# Substitutions in a minibinder against a YbgC/FadM family acyl-CoA thioesterase

The target was a YbgC/FadM family acyl-CoA thioesterase from Pseudomonadota.

Target sequence: MLRHLYSTYVYMDDTDSGGYVYHANYLRFAERARTEMLRDQGIDQRFLQQSRSMFFVVRECKIDYLLPARLDDFLEIQTEIYEVTGTRLFLTQKILRDHVEVTNLSLTLVLVSEGGRPLRIPAFLREALSGIIMN

Starting binder sequence: GNIPNSENLKDPDGDKVSPKSIEAKLEKDKLKIVANYKVEGLPGPVVVIMDESELKDLKVEDGLEKVMEKVDERALELVKKLKEKAR

The two are predicted to dock like this:
Amino acid sequence: MLRHLYSTYVYMDDTDSGGYVYHANYLRFAERARTEMLRDQGIDQRFLQQSRSMFFVVRECKIDYLLPARLDDFLEIQTEIYEVTGTRLFLTQKILRDHVEVTNLSLTLVLVSEGGRPLRIPAFLREALSGIIMN
Amino acid sequence: GNIPNSENLKDPDGDKVSPKSIEAKLEKDKLKIVANYKVEGLPGPVVVIMDESELKDLKVEDGLEKVMEKVDERALELVKKLKEKAR
């Protein structure tokens, strides 16, 4: 519960002609990892979007590309939430291959309405997200 | 733009242009980006700085992937100009 793990192989469509992951595709791996973390906490993003007209967007992101990843590499994405405020979610993500860091991310997420207006994080989301931090 | 989903982010001379870090921040609804690239044939990093005036066609919900495509295009344009001036 202190750290969420998501794993995937690198597939052909994640790579360039040289067999390396195109740097923007690390964002896709990271986003999928965040999606699975939320799902594991009972947070269904379709429900949020369709029933509550809200979804998370990235307000701030810093990405460091340390080593390349290649076709058929097995990647582990570690996600840690370290702070939840009334309006913001702060997290880090590390993408590893064989326990060696390939890429890391530092993110600030905010919840927005369908029209893009910033929202306060409602109590049910705060409780679910705080459970991840406390554990 | 001029980057058709190619992983071969290379300048016109065929030199490799590699992202090292990208920071994107939305402050007061204004997007600001600072990206550092390592470029073959240049002695130091190439730093791309973009703001909302250069990214005004993008919305908050468009996601960082579309932003990065524009940043890569800008990086290649800047590298081309820097190498032309260095001649």

All structures and binding outcomes described here were computational predictions, and none was measured in an experiment.

## P19Y, E40K and V60T

The first candidate combined P19Y, E40K and V60T, and it was predicted to bind far worse than the starting design. Binder P19, on the second strand, had rested against target H23 and Y65. Binder V60, in a loop, had touched target V57, while binder E40 had no consistent partner.

The candidate could not be placed reliably on the target, so its new contacts were unknown. Tyrosine may have crowded the space around the proline, or threonine may have brought a hydroxyl into a nonpolar contact, but no single substitution could be blamed. The starting design remained the baseline, the design on which the next candidate was built.

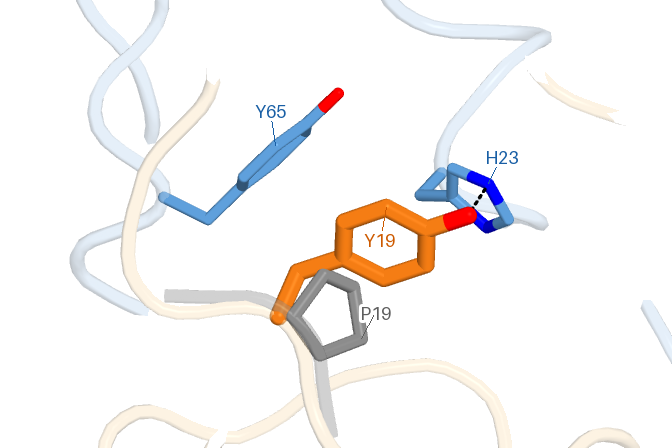
Binder P19Y is shown with target H23 and Y65, with the old side chain in gray, the new one in orange and target residues in blue. Only one of the repeated predictions is pictured each time, with dashes for its possible hydrogen bonds; the description keeps to bonds found in a majority of the models.

## V60I and L64I

Together, V60I and L64I were predicted to strengthen binding. Binder position 60 moved its contact from target V57 to V58. On the binder's first helix, L64 had touched target L27, V58 and C61, and I64 kept L27 and C61. Elsewhere, binder E23 moved away from the like charge of target E60, and binder L26 lost its backbone pairing with target R59.

Both substitutions preserved hydrophobic character while altering shape, so a better fit to this nonpolar patch was plausible. Reduced charge repulsion may also have helped. The pair entered the baseline together.

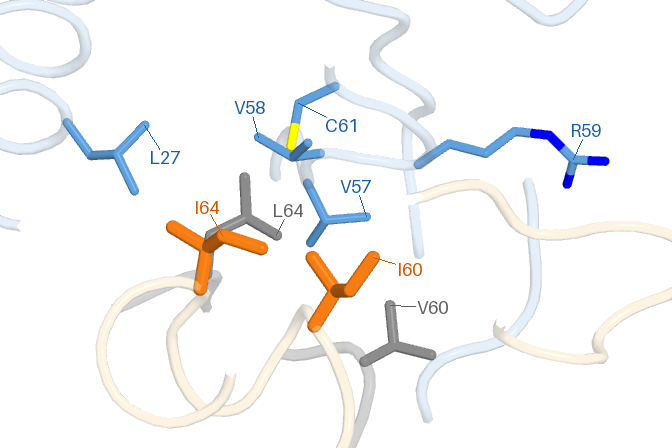
Binder L64I and V60I are shown with target L27, V57, V58, R59 and C61.

## I22F

The predicted effect of I22F was positive. Binder I22, on the second strand, had formed a backbone hydrogen bond with target I63 and leaned against target Y65. Phenylalanine kept the bond but laid its side chain against target C61 and I63, while binder M68 lost contact with target H23.

The larger, flat ring probably covered nonpolar surface along the target strand that isoleucine could not reach. F22 was carried forward.

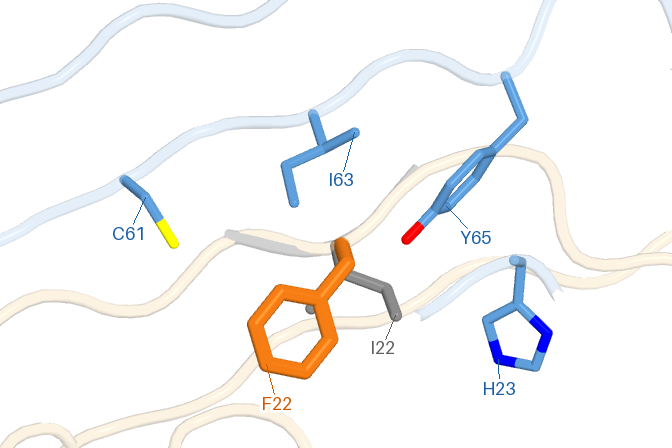
Binder I22F is shown with target H23, C61, I63 and Y65.

## P4N

P4N left predicted binding essentially unchanged. Binder P4, in the N-terminal loop, had only grazed target Y20, and asparagine found no lasting partner. Losing so marginal a contact apparently cost little, and the baseline kept its proline.

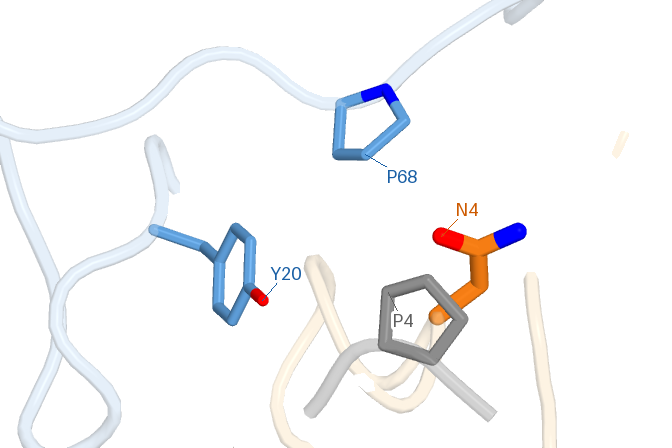
Binder P4N is shown with target Y20 and P68.

## N8H

With N8H, the expected affinity stayed about the same. This binder loop position traded a contact with target D16 for one with target Y22, a reasonable neighbor for a histidine ring. Binder I60 and I64 also picked up contacts with target R59 and C61, respectively. These additions brought no clear predicted benefit, and N8 was retained.

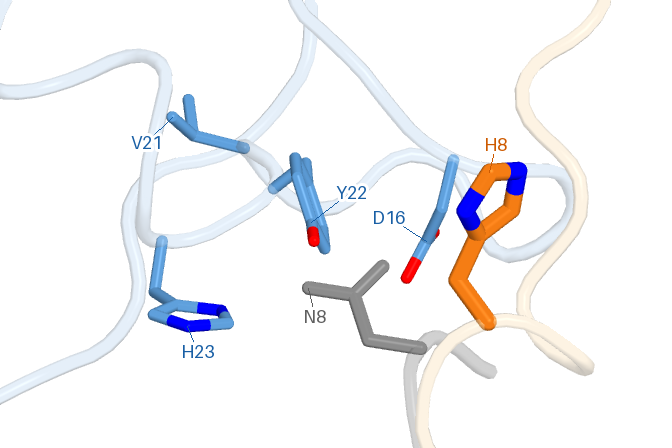
Binder N8H is shown with target D16, V21, Y22 and H23.

## P4N, E52D and D72N

A candidate carrying P4N, E52D and D72N was predicted to bind about as well as the baseline. Binder N4 now formed a hydrogen bond to the backbone of target Y65, and binder position 52 had no regular contact with either side chain. On the first helix, binder D72 had hydrogen-bonded to target Y22 and H23, whereas N72 kept only H23.

The neutral amide could evidently stand in for the carboxylate beside the histidine, although small gains and losses might have canceled. None of these substitutions was adopted.

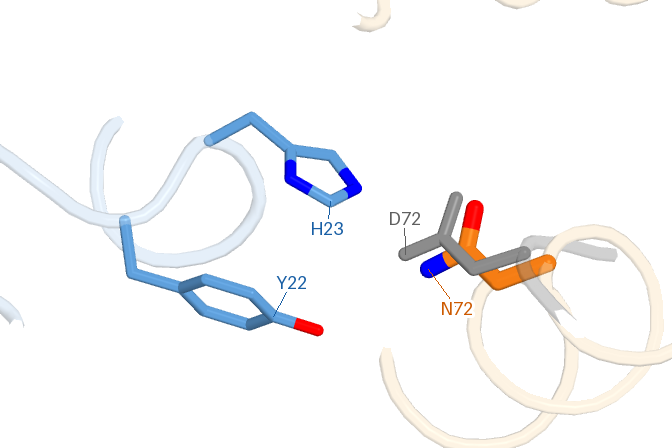
Binder D72N is shown with target Y22 and H23.

## K20R and F22V

K20R with F22V was expected to reduce affinity sharply. Binder position 20 kept its backbone hydrogen bond with target Y65, and position 22 kept its own with target I63. Valine, however, lost the side-chain contacts that phenylalanine had made with target C61 and I63.

The smaller side chain was the likelier cause, though arginine was not tested alone. Intact strand pairing had not been enough to preserve predicted binding, and the baseline stood.

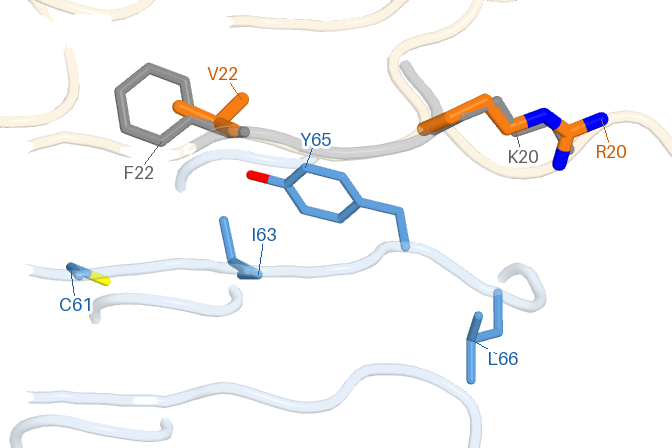
Binder F22V and K20R are shown with target C61, I63, Y65 and L66.

## E23Y

The predicted effect of E23Y was neutral. Binder E23, on the second strand, had lain against target K62. Tyrosine kept that contact and also touched and hydrogen-bonded to target E60. Meanwhile, binder L26 exchanged its backbone bond to target E60 for pairing with R59, binder M68 regained target H23, and binder I60 lost target V58.

The new interactions may have been offset by these rearrangements, or by removing a negative charge beside a lysine. E23 stayed in place.

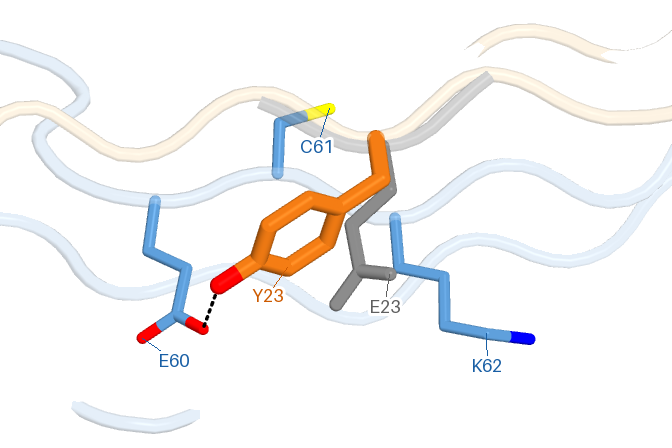
Binder E23Y is shown with target E60, C61 and K62.

## P19L, K20I and E23W

Combining P19L, K20I and E23W made little difference to predicted binding. Binder L19 touched target H23 and Y65 as proline had, and I20 preserved the backbone bond with target Y65. Binder W23 behaved much like tyrosine, adding contact and a hydrogen bond with target E60 while keeping K62. The backbone bond from binder L26 again switched from target E60 to R59.

These strand positions seemed to tolerate varied side chains, without any evident reward for added hydrophobic bulk. The baseline was unchanged.

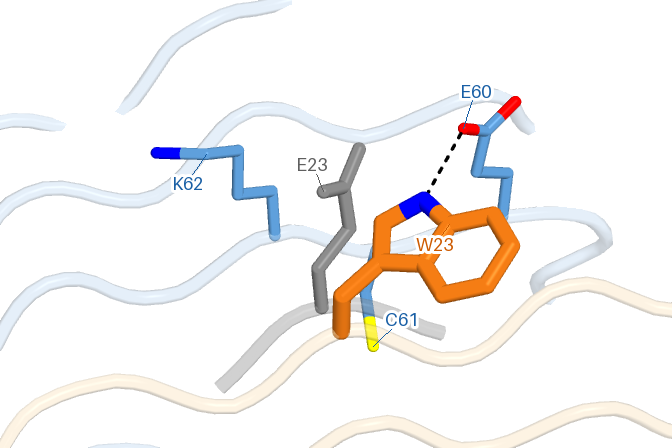
Binder E23W is shown with target E60, C61 and K62.

## L26D

L26D was predicted neither to strengthen nor to weaken binding. Binder L26, on the second strand, had rested against target R59 and made a backbone hydrogen bond to target E60. Aspartate kept the arginine contact but lost the bond. Despite the opposite charges, no salt bridge appeared, a reminder that proximity does not guarantee suitable geometry. Leucine was kept.

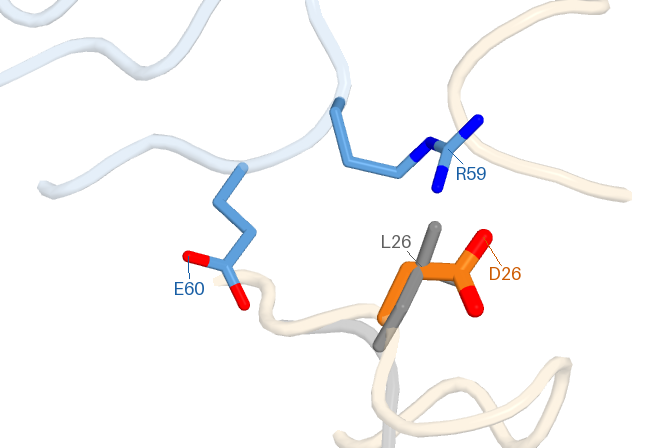
Binder L26D is shown with target R59 and E60.

## F22I, A24Q and L26N

The candidate with F22I, A24Q and L26N was predicted to bind much worse. Binder I22 kept its backbone bond with target I63, but its side chain touched Y65 instead of C61 and I63. Binder Q24 preserved alanine's backbone pairing with target C61, and both Q24 and N26 added hydrogen bonds to the backbone of target R59.

The binder also shifted on the target, with its I60 losing target V58 and its E61 losing target V57. The added polar bonds apparently could not make up for the lost packing, although the three substitutions could not be separated here. All were discarded.

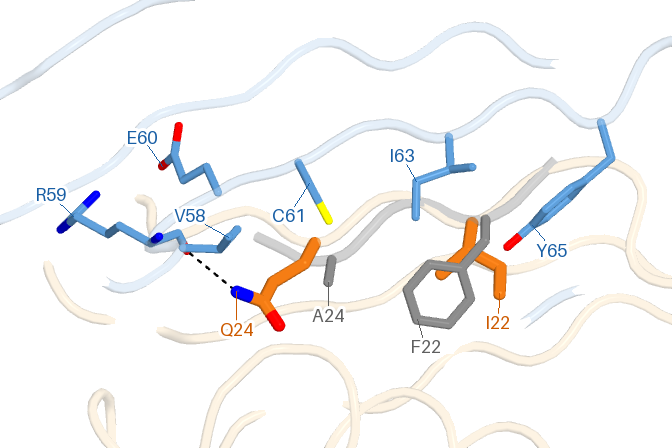
Binder F22I and A24Q are shown with target V58, R59, E60, C61, I63 and Y65.

## E7S

Expected affinity held steady with E7S. Binder E7, in the N-terminal loop, had touched and hydrogen-bonded to target S17. The shorter serine bonded to target D16 and touched Y20 instead. This looked like an even exchange of polar partners, and it was not carried forward.

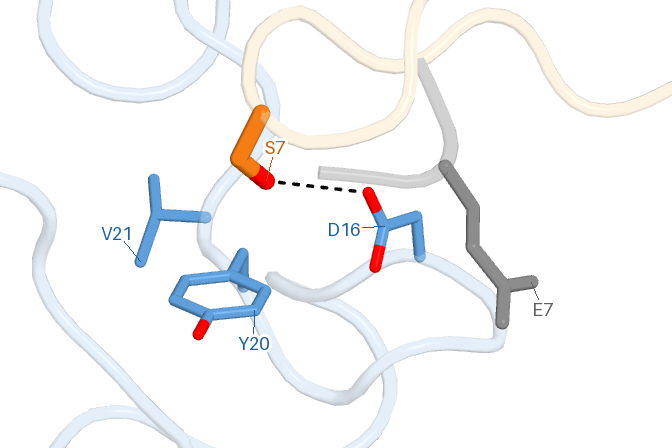
Binder E7S is shown with target D16, Y20 and V21, with the old binder overlaid on the new pose.

## L9V

L9V had no appreciable effect on predicted binding. Binder L9, on the first strand, had only brushed target H23, and the shorter valine made no persistent contact. The position probably contributed little to the interface, and the baseline retained leucine.

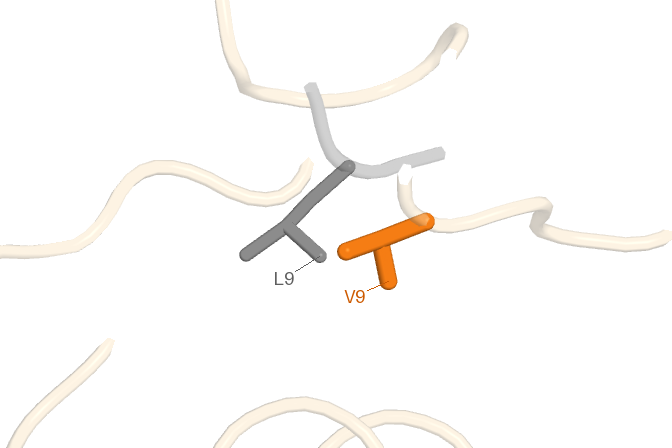
Binder L9V is shown with the old binder overlaid on the new pose and no target residue near enough to draw.

## P4N, N5D and E7D

The combination of P4N, N5D and E7D was expected to enhance affinity. Binder N4 met target L67, previously unengaged position 5 came lightly against target Y20, and D7 left target S17 for Y20. Their neighbors joined in: binder I3 made a backbone hydrogen bond to target Y20, S6 settled against that tyrosine, and N8 bonded to the backbone of target V21. Binder F22 lost its side-chain contact with target I63, and binder D72 lost its bond to target Y22.

Asparagine and aspartate often favor turns, and they may have let the loop fit around target Y20. Because P4N alone had been neutral, the predicted gain seemed to need at least one of the other substitutions. All three joined the baseline.

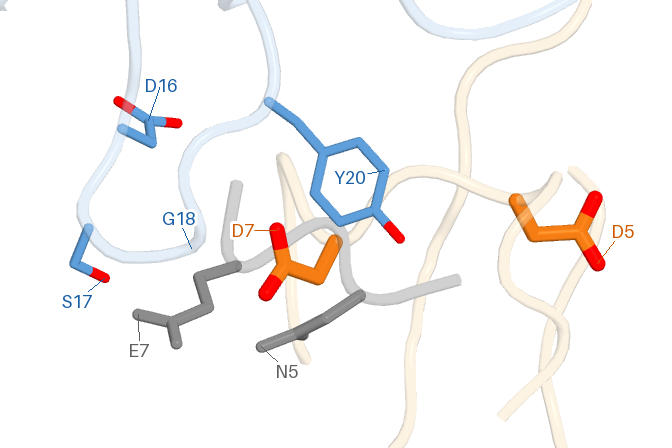
Binder E7D and N5D are shown with target D16, S17, G18 and Y20.

## F22I

On its own, F22I was predicted to weaken binding greatly. The backbone bond with target I63 survived, but the binder side chain again left target C61 for Y65. Farther away, binder N4 lost target L67, and binder S6 and D7 lost target Y20.

This candidate isolated position 22 and supported the reading of the earlier valine and isoleucine combinations. The ring probably anchored the strand in a way that also helped seat the N-terminal loop. The baseline kept F22.

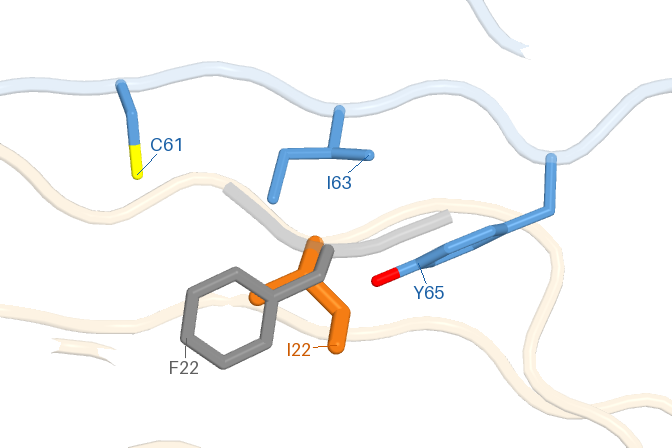
Binder F22I is shown with target C61, I63 and Y65.

## S21N and L26A

For S21N with L26A, the predicted effect was negative. Binder S21, on the second strand, had only skimmed target I63, D64 and Y65, whereas asparagine rested against D64. Binder A26 kept the backbone bond to target E60 but lost contact with R59. Binder F22 regained target I63, yet I3 lost its bond to target Y20, and N8 lost those to target V21 and H23.

Since aspartate at position 26 had kept the arginine contact and been tolerated, alanine may simply have been too short. S21N or the loosened loop could equally have been responsible. Neither substitution was kept.

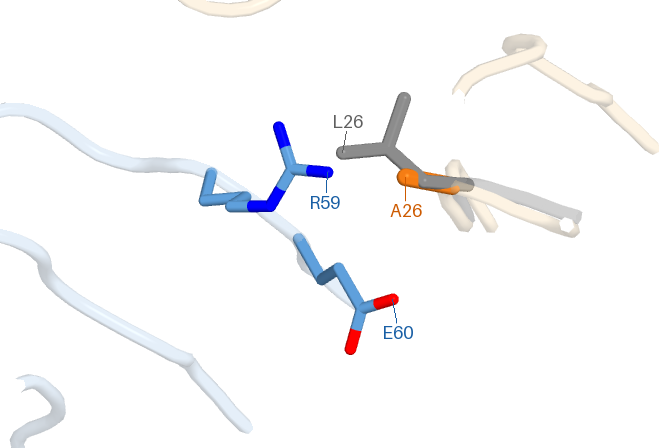
Binder L26A is shown with target R59 and E60.

## The resulting design

The best design carried P4N, N5D, E7D, I22F, V60I and L64I. It was predicted to bind far better than the starting design, and its interface was modelled with confidence.

Final binder sequence: GNINDSDNLKDPDGDKVSPKSFEAKLEKDKLKIVANYKVEGLPGPVVVIMDESELKDLKIEDGIEKVMEKVDERALELVKKLKEKAR

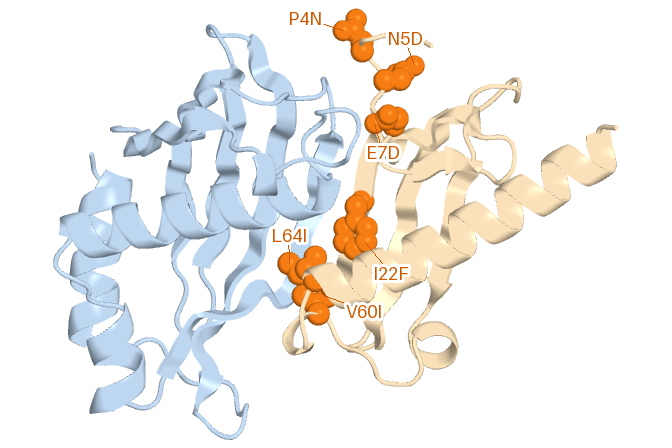
The final complex is shown with the target in pale blue, the binder in pale orange and the side chains that differ from the start as orange spheres.

## What the predictions favored

The predictions favored a binder strand paired through the backbone of positions 20, 22 and 24 with target Y65, I63 and C61. The clearest side-chain preference was for phenylalanine at binder position 22, against target C61. Binder positions 19, 20 and 23 were more permissive, while position 26 appeared to need enough length to reach target R59.

Beside the strand, the favored design placed hydrophobic binder residues I60, I64 and M68 over target V58, L27 and A24. Binder D29 and E65 formed salt bridges with target R59 and R28, though neither was varied, and binder position 72 bonded to target H23 as either aspartate or asparagine. In the N-terminal loop, the predictions preferred the short polar set N4, D5 and D7, with that segment lying against target Y20 and L67.

The main thing to avoid was a smaller, branched side chain at binder position 22. The combinations P19Y/E40K/V60T and S21N/L26A were also disfavored. Extra hydrogen bonds or aromatic bulk did not by themselves improve predicted binding, which seemed to depend more on preserving the nonpolar fit along the paired strands.